Student: The target is RNA 2',3'-cyclic phosphodiesterase from Acidobacteriota.

Target sequence: MRLFVAIDLPDSVKQQLEEIVTELSTCRADVRWVHSDSMHLTLKFLGNVAPQELVEIDRVLSRIVATTQPTQGRLRNVGSFPHLHRPRVLWIGVETDNGMLSSLQTDLDAALAKIRFSREDRRFRPHITLGRIRGNRRLSALREAVEKQSGHKAGSFKIEHLTLFESRQRRGSTRYTALTTHSFEVR

Starting minibinder: NKRRREEEEEEEELESLFKFLFAYIRQYIEAAKSGDIETAIETLANILEIIEIIIIKIKRMRKQ

Computed backbone of the complex, before any changes:
Amino acid sequence: MRLFVAIDLPDSVKQQLEEIVTELSTCRADVRWVHSDSMHLTLKFLGNVAPQELVEIDRVLSRIVATTQPTQGRLRNVGSFPHLHRPRVLWIGVETDNGMLSSLQTDLDAALAKIRFSREDRRFRPHITLGRIRGNRRLSALREAVEKQSGHKAGSFKIEHLTLFESRQRRGSTRYTALTTHSFEVR
Amino acid sequence: NKRRREEEEEEEELESLFKFLFAYIRQYIEAAKSGDIETAIETLANILEIIEIIIIKIKRMRKQ
Repeated sequence: MRLFVAIDLPDSVKQQLEEIVTELSTCRADVRWVHSDSMHLTLKFLGNVAPQELVEIDRVLSRIVATTQPTQGRLRNVGSFPHLHRPRVLWIGVETDNGMLSSLQTDLDAALAKIRFSREDRRFRPHITLGRIRGNRRLSALREAVEKQSGHKAGSFKIEHLTLFESRQRRGSTRYTALTTHSFEVR
Repeated sequence: NKRRREEEEEEEELESLFKFLFAYIRQYIEAAKSGDIETAIETLANILEIIEIIIIKIKRMRKQ
């Protein structure tokens, strides 16, 4: 089973992301856009997981959320990876008060490493993937469209659950299934 | 009491396993409804493995 841990997005946020993707797609660059139903904020990839490992993973997630408070996330700025000059991935950033997502990701990364899931070397940058560039067609138009979205401030949303997902490859696309959902500490 | 705490941990683990089992049963139903045979077969294999783990765990708990 290929598993990862992420923040699932409410439908209202997915609708806002669809509007951004629609606007960006008018530049007609060669981009494989992510369907809104497949959009999420990934915190940790687990890779291949055996069924015997599920209970310990579930226990770690339950422990982490028991000390985590709900917060507000805000969609902020469209960017690209590795850089705008030769983009491979288009994303929108997510900000939270007091760096809550970064703290959550750090705690999660450390706890899962105690099982066997190696720690991430790179600094965590909370983001949602919008699309993947397939070719060099109309890249200058894409770059201009992304720059127009610089400083974009879409609506806010509540971050109150942590979800364990399975990913499956199907005919060149990826499908996702929520396996477990863990609610943050309730006041 | 240490023995009581161990019984509570085993019950929690069993509850966790049933959560995953139900998630995969829901995935199977959705795959079957959509005619996604590949997902349906892979999901049944996962269900079988989780059921085997549950059976082993229940048998161990009864020996205690």

Tutor: All structures and binding effects here are computed, not measured.

Student: What does E49T+I50Y do to the binder?

Tutor: Predicted binding is greatly reduced. In the binder's second helix, E49 rests against the target's P51, while I50 only grazes the target's L54. The variant has no reliable docked position, so neither substitution can be singled out.

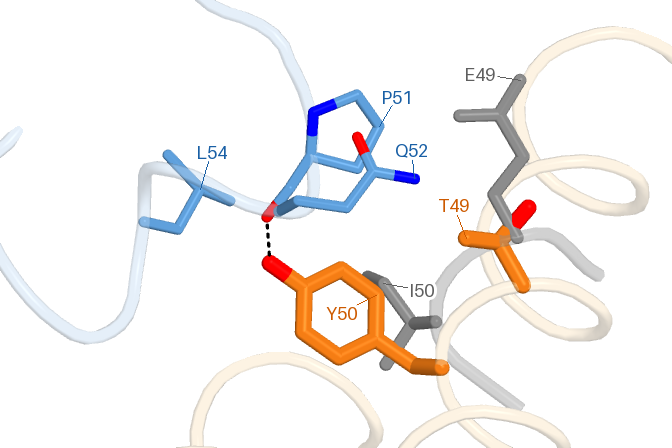
E49T+I50Y near the target's P51, Q52 and L54, with old side chains gray, new ones orange and target residues blue. Each close-up shows one of several predicted models, with close polar atoms joined by dashes; the discussion ignores those that don't recur across predictions.

Student: What about F20M, in the first helix?

Tutor: It sharply reduces predicted binding. F20 lies against the target's L54, D58, L164, L179 and T180, a largely nonpolar patch. With methionine, the binder cannot be placed confidently, suggesting that a flexible chain is a poor substitute for the flat ring.

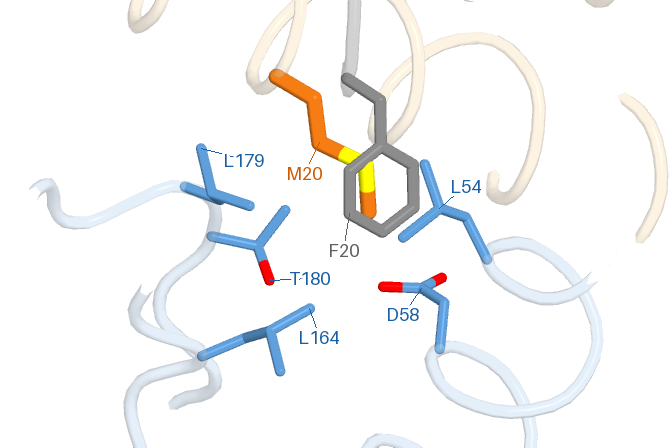
F20M with the target's L54, D58, L164, L179 and T180.

Student: And N46H, in the second helix?

Tutor: Predicted binding is improved. Asparagine only brushes the target's M1 and E166, whereas histidine packs against M1, perhaps because its ring offers more surface. The binder's loop residue D36 also gains a salt bridge to the target's R175. This variant becomes the working design.

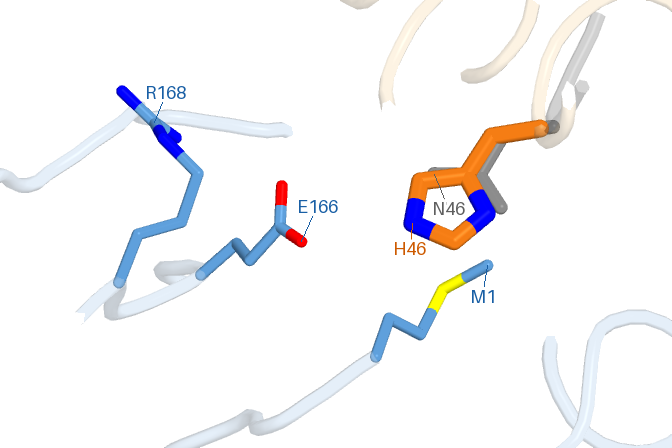
N46H beside the target's M1, E166 and R168.

Student: How does I53P fare?

Tutor: Predicted binding is reduced, so I53 stays. Isoleucine sits against the target's P51 and Q52, but proline makes no lasting contact, and the binder's D36 loses its bridge to R175. Proline may also distort the second helix.

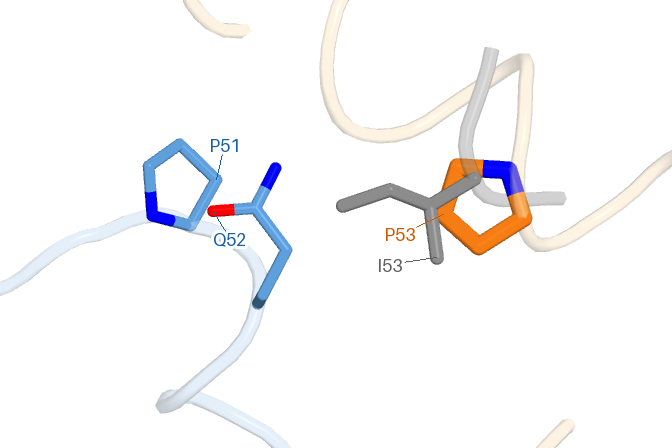
I53P near the target's P51 and Q52.

Student: What happens with F20W?

Tutor: There is a large reduction in predicted binding. Phenylalanine's fit against the target's L54, L164 and their neighbors gives way to an uncertain placement. Tryptophan is aromatic too, but may be too bulky here.

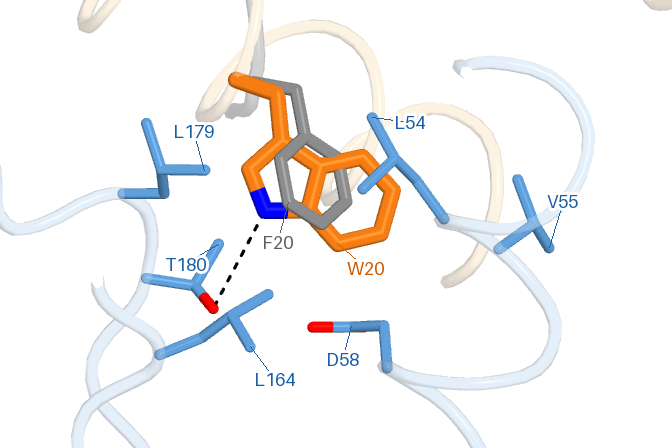
F20W among the target's L54, V55, D58, L164, L179 and T180.

Student: And A23F+E38S?

Tutor: Together they greatly reduce predicted binding. In the first helix, A23 touches the target's L179, and phenylalanine extends to T177 and A178 too. However, the binder's Y24 loses L179 and its Q27 loses T177, as though the ring crowds them out. In the second helix, serine gives up E38's salt bridge to the target's R170. A new hydrogen bond from the binder's T43 to the target's R168 does not compensate, and either substitution could be responsible.

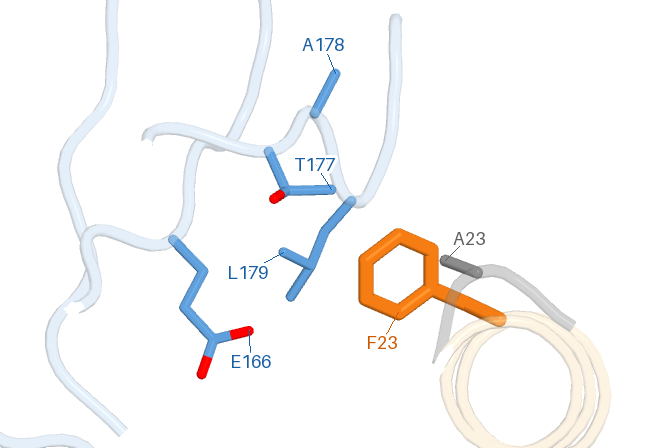
A23F with the target's E166, T177, A178 and L179.

Student: What about E38Y?

Tutor: Predicted binding is essentially unchanged, and E38 is retained. Tyrosine loses the bridge to the target's R170, and the binder's Q27 loses its hydrogen bond to T177. New bonds from the binder's E42 and T43 to the target's R168 may offset that. This hints that A23F was the costlier substitution in the previous pair, although serine is not tyrosine.

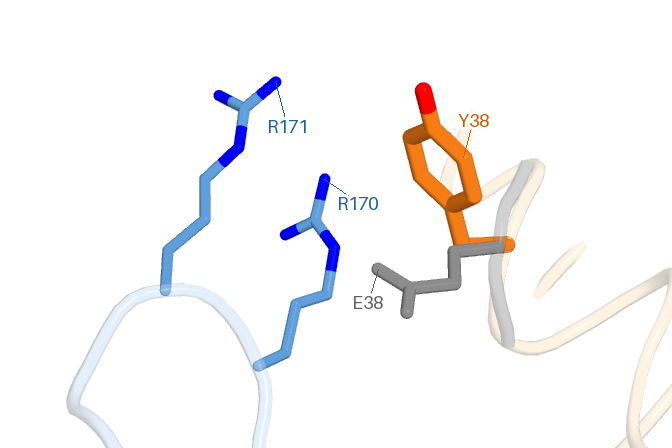
E38Y beside the target's R170 and R171.

Student: What does E42K do?

Tutor: It reduces predicted binding. E42, in the second helix, bridges to the target's R170, despite lying near the like-charged E166. Lysine finds no steady partner, and the binder's E38 and T39 also lose contacts with R170. A positive charge probably suits this arginine-rich stretch poorly.

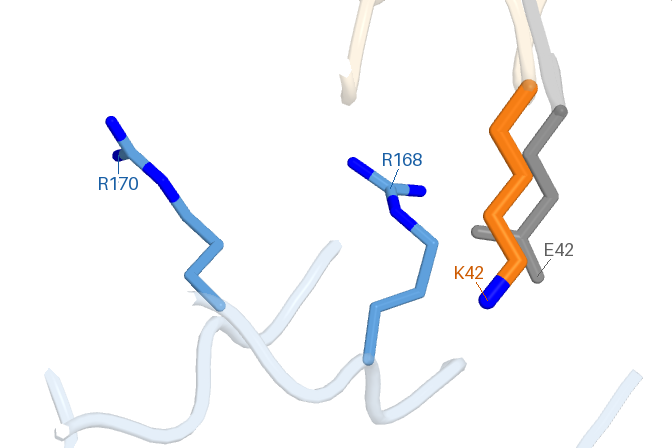
E42K near the target's R168 and R170.

Student: And I47V?

Tutor: Predicted binding is improved, and V47 joins H46 in the working design. Neither side chain at this second-helix position holds a contact with the target, and the binder's Q27 loses its hydrogen bond to T177. The contacts do not explain the gain.

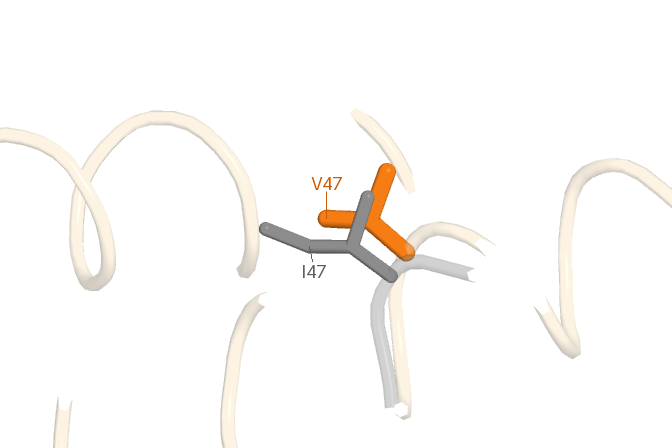
I47V, with no target residue close enough to draw.

Student: How about E9Q?

Tutor: Predicted binding stays about the same, so E9 remains. This first-helix glutamate has no stable target contact, and glutamine merely skims the target's R59.

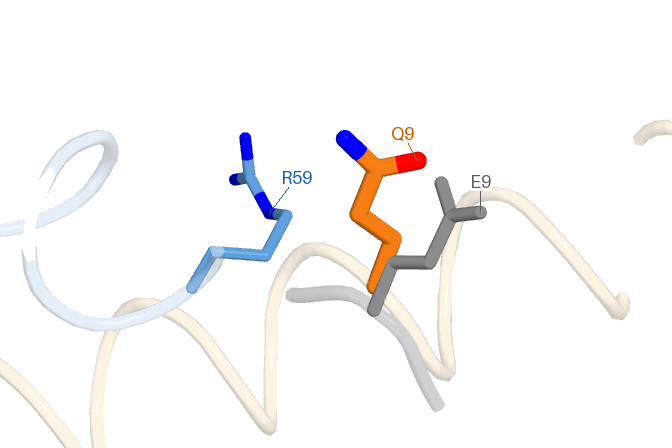
E9Q near the target's R59.

Student: What comes of S16R+E52P?

Tutor: The pair improves predicted binding and enters the working design. In the first helix, S16 touches and hydrogen-bonds to the target's D58. Arginine forms a salt bridge with D58, hydrogen-bonds to its backbone and to the target's S62, and lies along V55 and R59, despite sharing R59's charge. Position 52, in the second helix, has no steady target contact before or after. Arginine is the likelier contributor, but this variant cannot separate the two.

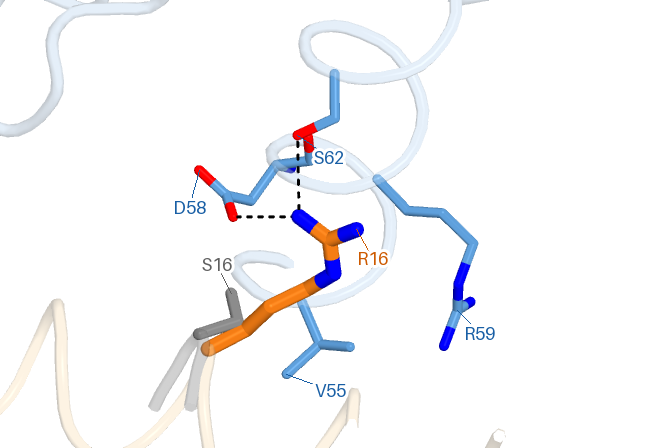
S16R with the target's V55, D58, R59 and S62.

Student: And K19E+F20H?

Tutor: Predicted binding is heavily reduced. The binder's K19 bridges to the target's D58, whereas glutamate hydrogen-bonds to the backbone of T181 instead. Histidine keeps L54 and T180, adds L179 and hydrogen-bonds to D58, but loses L164. The binder's R16 also abandons its bonds to D58 for the target's T181 and H182. Lost charge pairing and a more polar ring could both contribute.

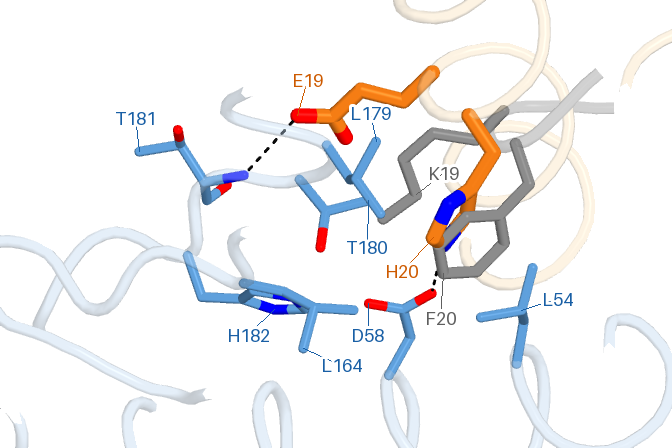
K19E+F20H with the target's L54, D58, L164, T180, T181 and H182.

Student: What does E9Q do in the current working design?

Tutor: Again, predicted binding is about unchanged, and it is not adopted. Neither side chain keeps a target contact, so this charge seems to matter little.

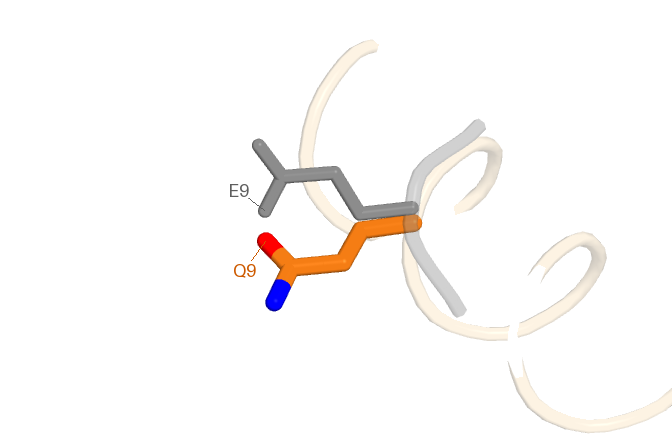
E9Q, with no target residue within drawing range.

Student: And Y28F?

Tutor: It leaves predicted binding much as it was, and Y28 stays. Neither ring at this first-helix position engages the target, so the hydroxyl appears dispensable.

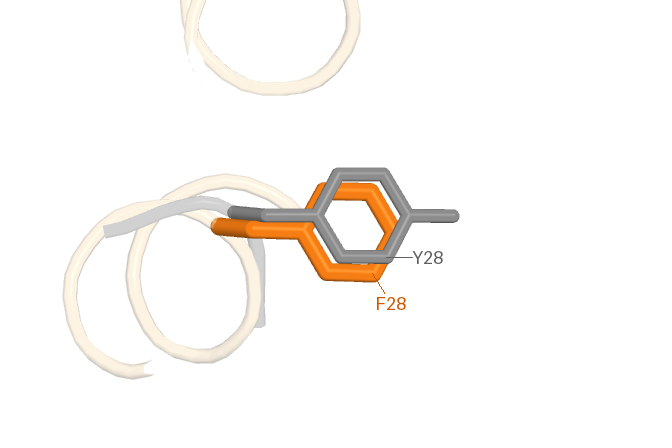
Y28F, with no target residue near enough to show.

Student: What about F20R+E49A?

Tutor: Predicted binding is greatly reduced. The binder's F20 covers the target's L54, D58, L164 and T180, and its E49 touches P51, but the variant has no trustworthy docked position. A charge among leucines is plausibly costly, though E49A may contribute too.

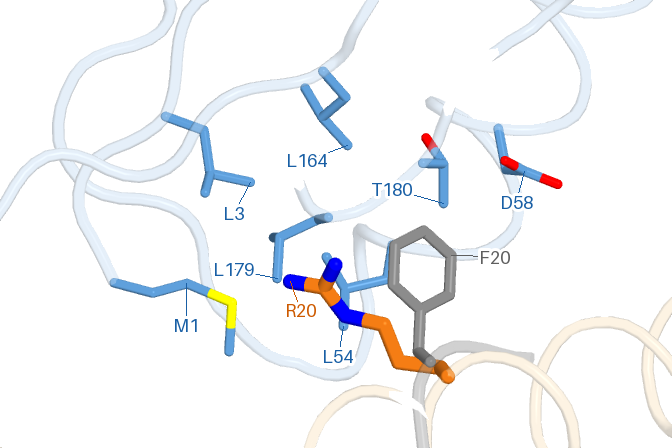
F20R laid onto the earlier design's pose, with the target's L54, D58, L164, L179 and T180.

Student: How does R16M fare?

Tutor: The reduction in predicted binding is large. Methionine still lies against the target's V55, D58 and R59, but lacks arginine's salt bridge and hydrogen bonds to D58 and S62. Packing alone seems insufficient here.

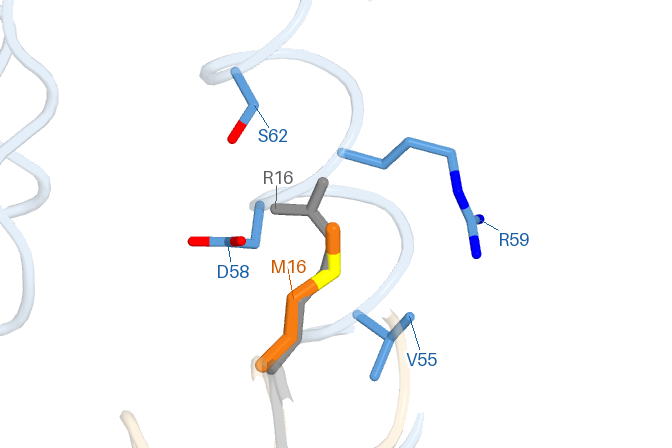
R16M beside the target's V55, D58, R59 and S62.

Student: And R16G?

Tutor: That also strongly reduces predicted binding. Glycine loses arginine's bonds and scarcely reaches the target's V55, although the binder's K19 now packs against D58. Glycine can also loosen a helix. Serine and arginine both hydrogen-bond to D58, while methionine and glycine do not, suggesting that this bond matters.

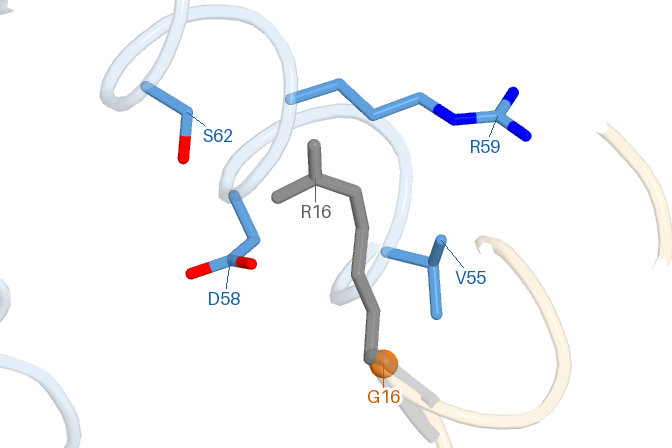
R16G with the target's V55, D58, R59 and S62.

Student: Which design is best overall?

Tutor: The one carrying S16R+N46H+I47V+E52P. Its predicted binding is greatly improved over the start, and its interface is modelled with confidence.

Final sequence: NKRRREEEEEEEELERLFKFLFAYIRQYIEAAKSGDIETAIETLAHVLEIIPIIIIKIKRMRKQ

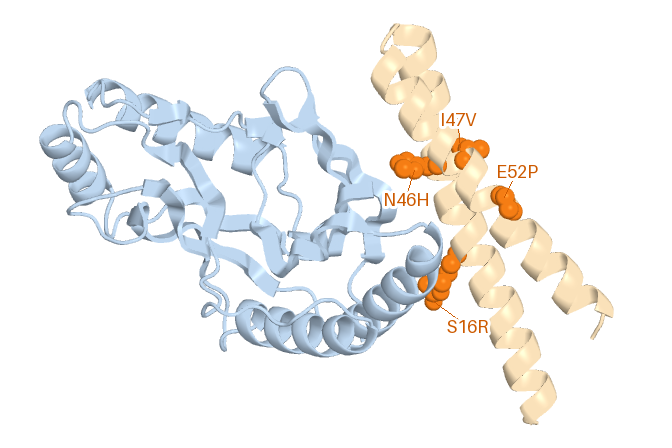
The final complex, with the target pale blue, the binder pale orange and side chains that differ from the start as orange spheres.

Student: What does this target want from a binder?

Tutor: In the first helix, the predictions favor phenylalanine at 20 against the target's L54 and L164, with R16 and K19 pairing with the target's D58. The binder's E13, L17, Y24 and Q27 extend that face, though none is varied here. In the second helix, they favor H46 against the target's M1, I53 against P51 and Q52, and an acidic side chain at 42 facing R168 and R170. Valine is preferred at 47 for unclear reasons, while binder positions 9, 28 and 38 tolerate the substitutions tried alone.

They disfavor methionine or tryptophan at 20, methionine or glycine at 16, lysine at 42 and proline at 53. Bulk at 23, an acid at 19, polar residues at 20 and changes at 49 or 50 also look risky, though that evidence comes only from paired substitutions.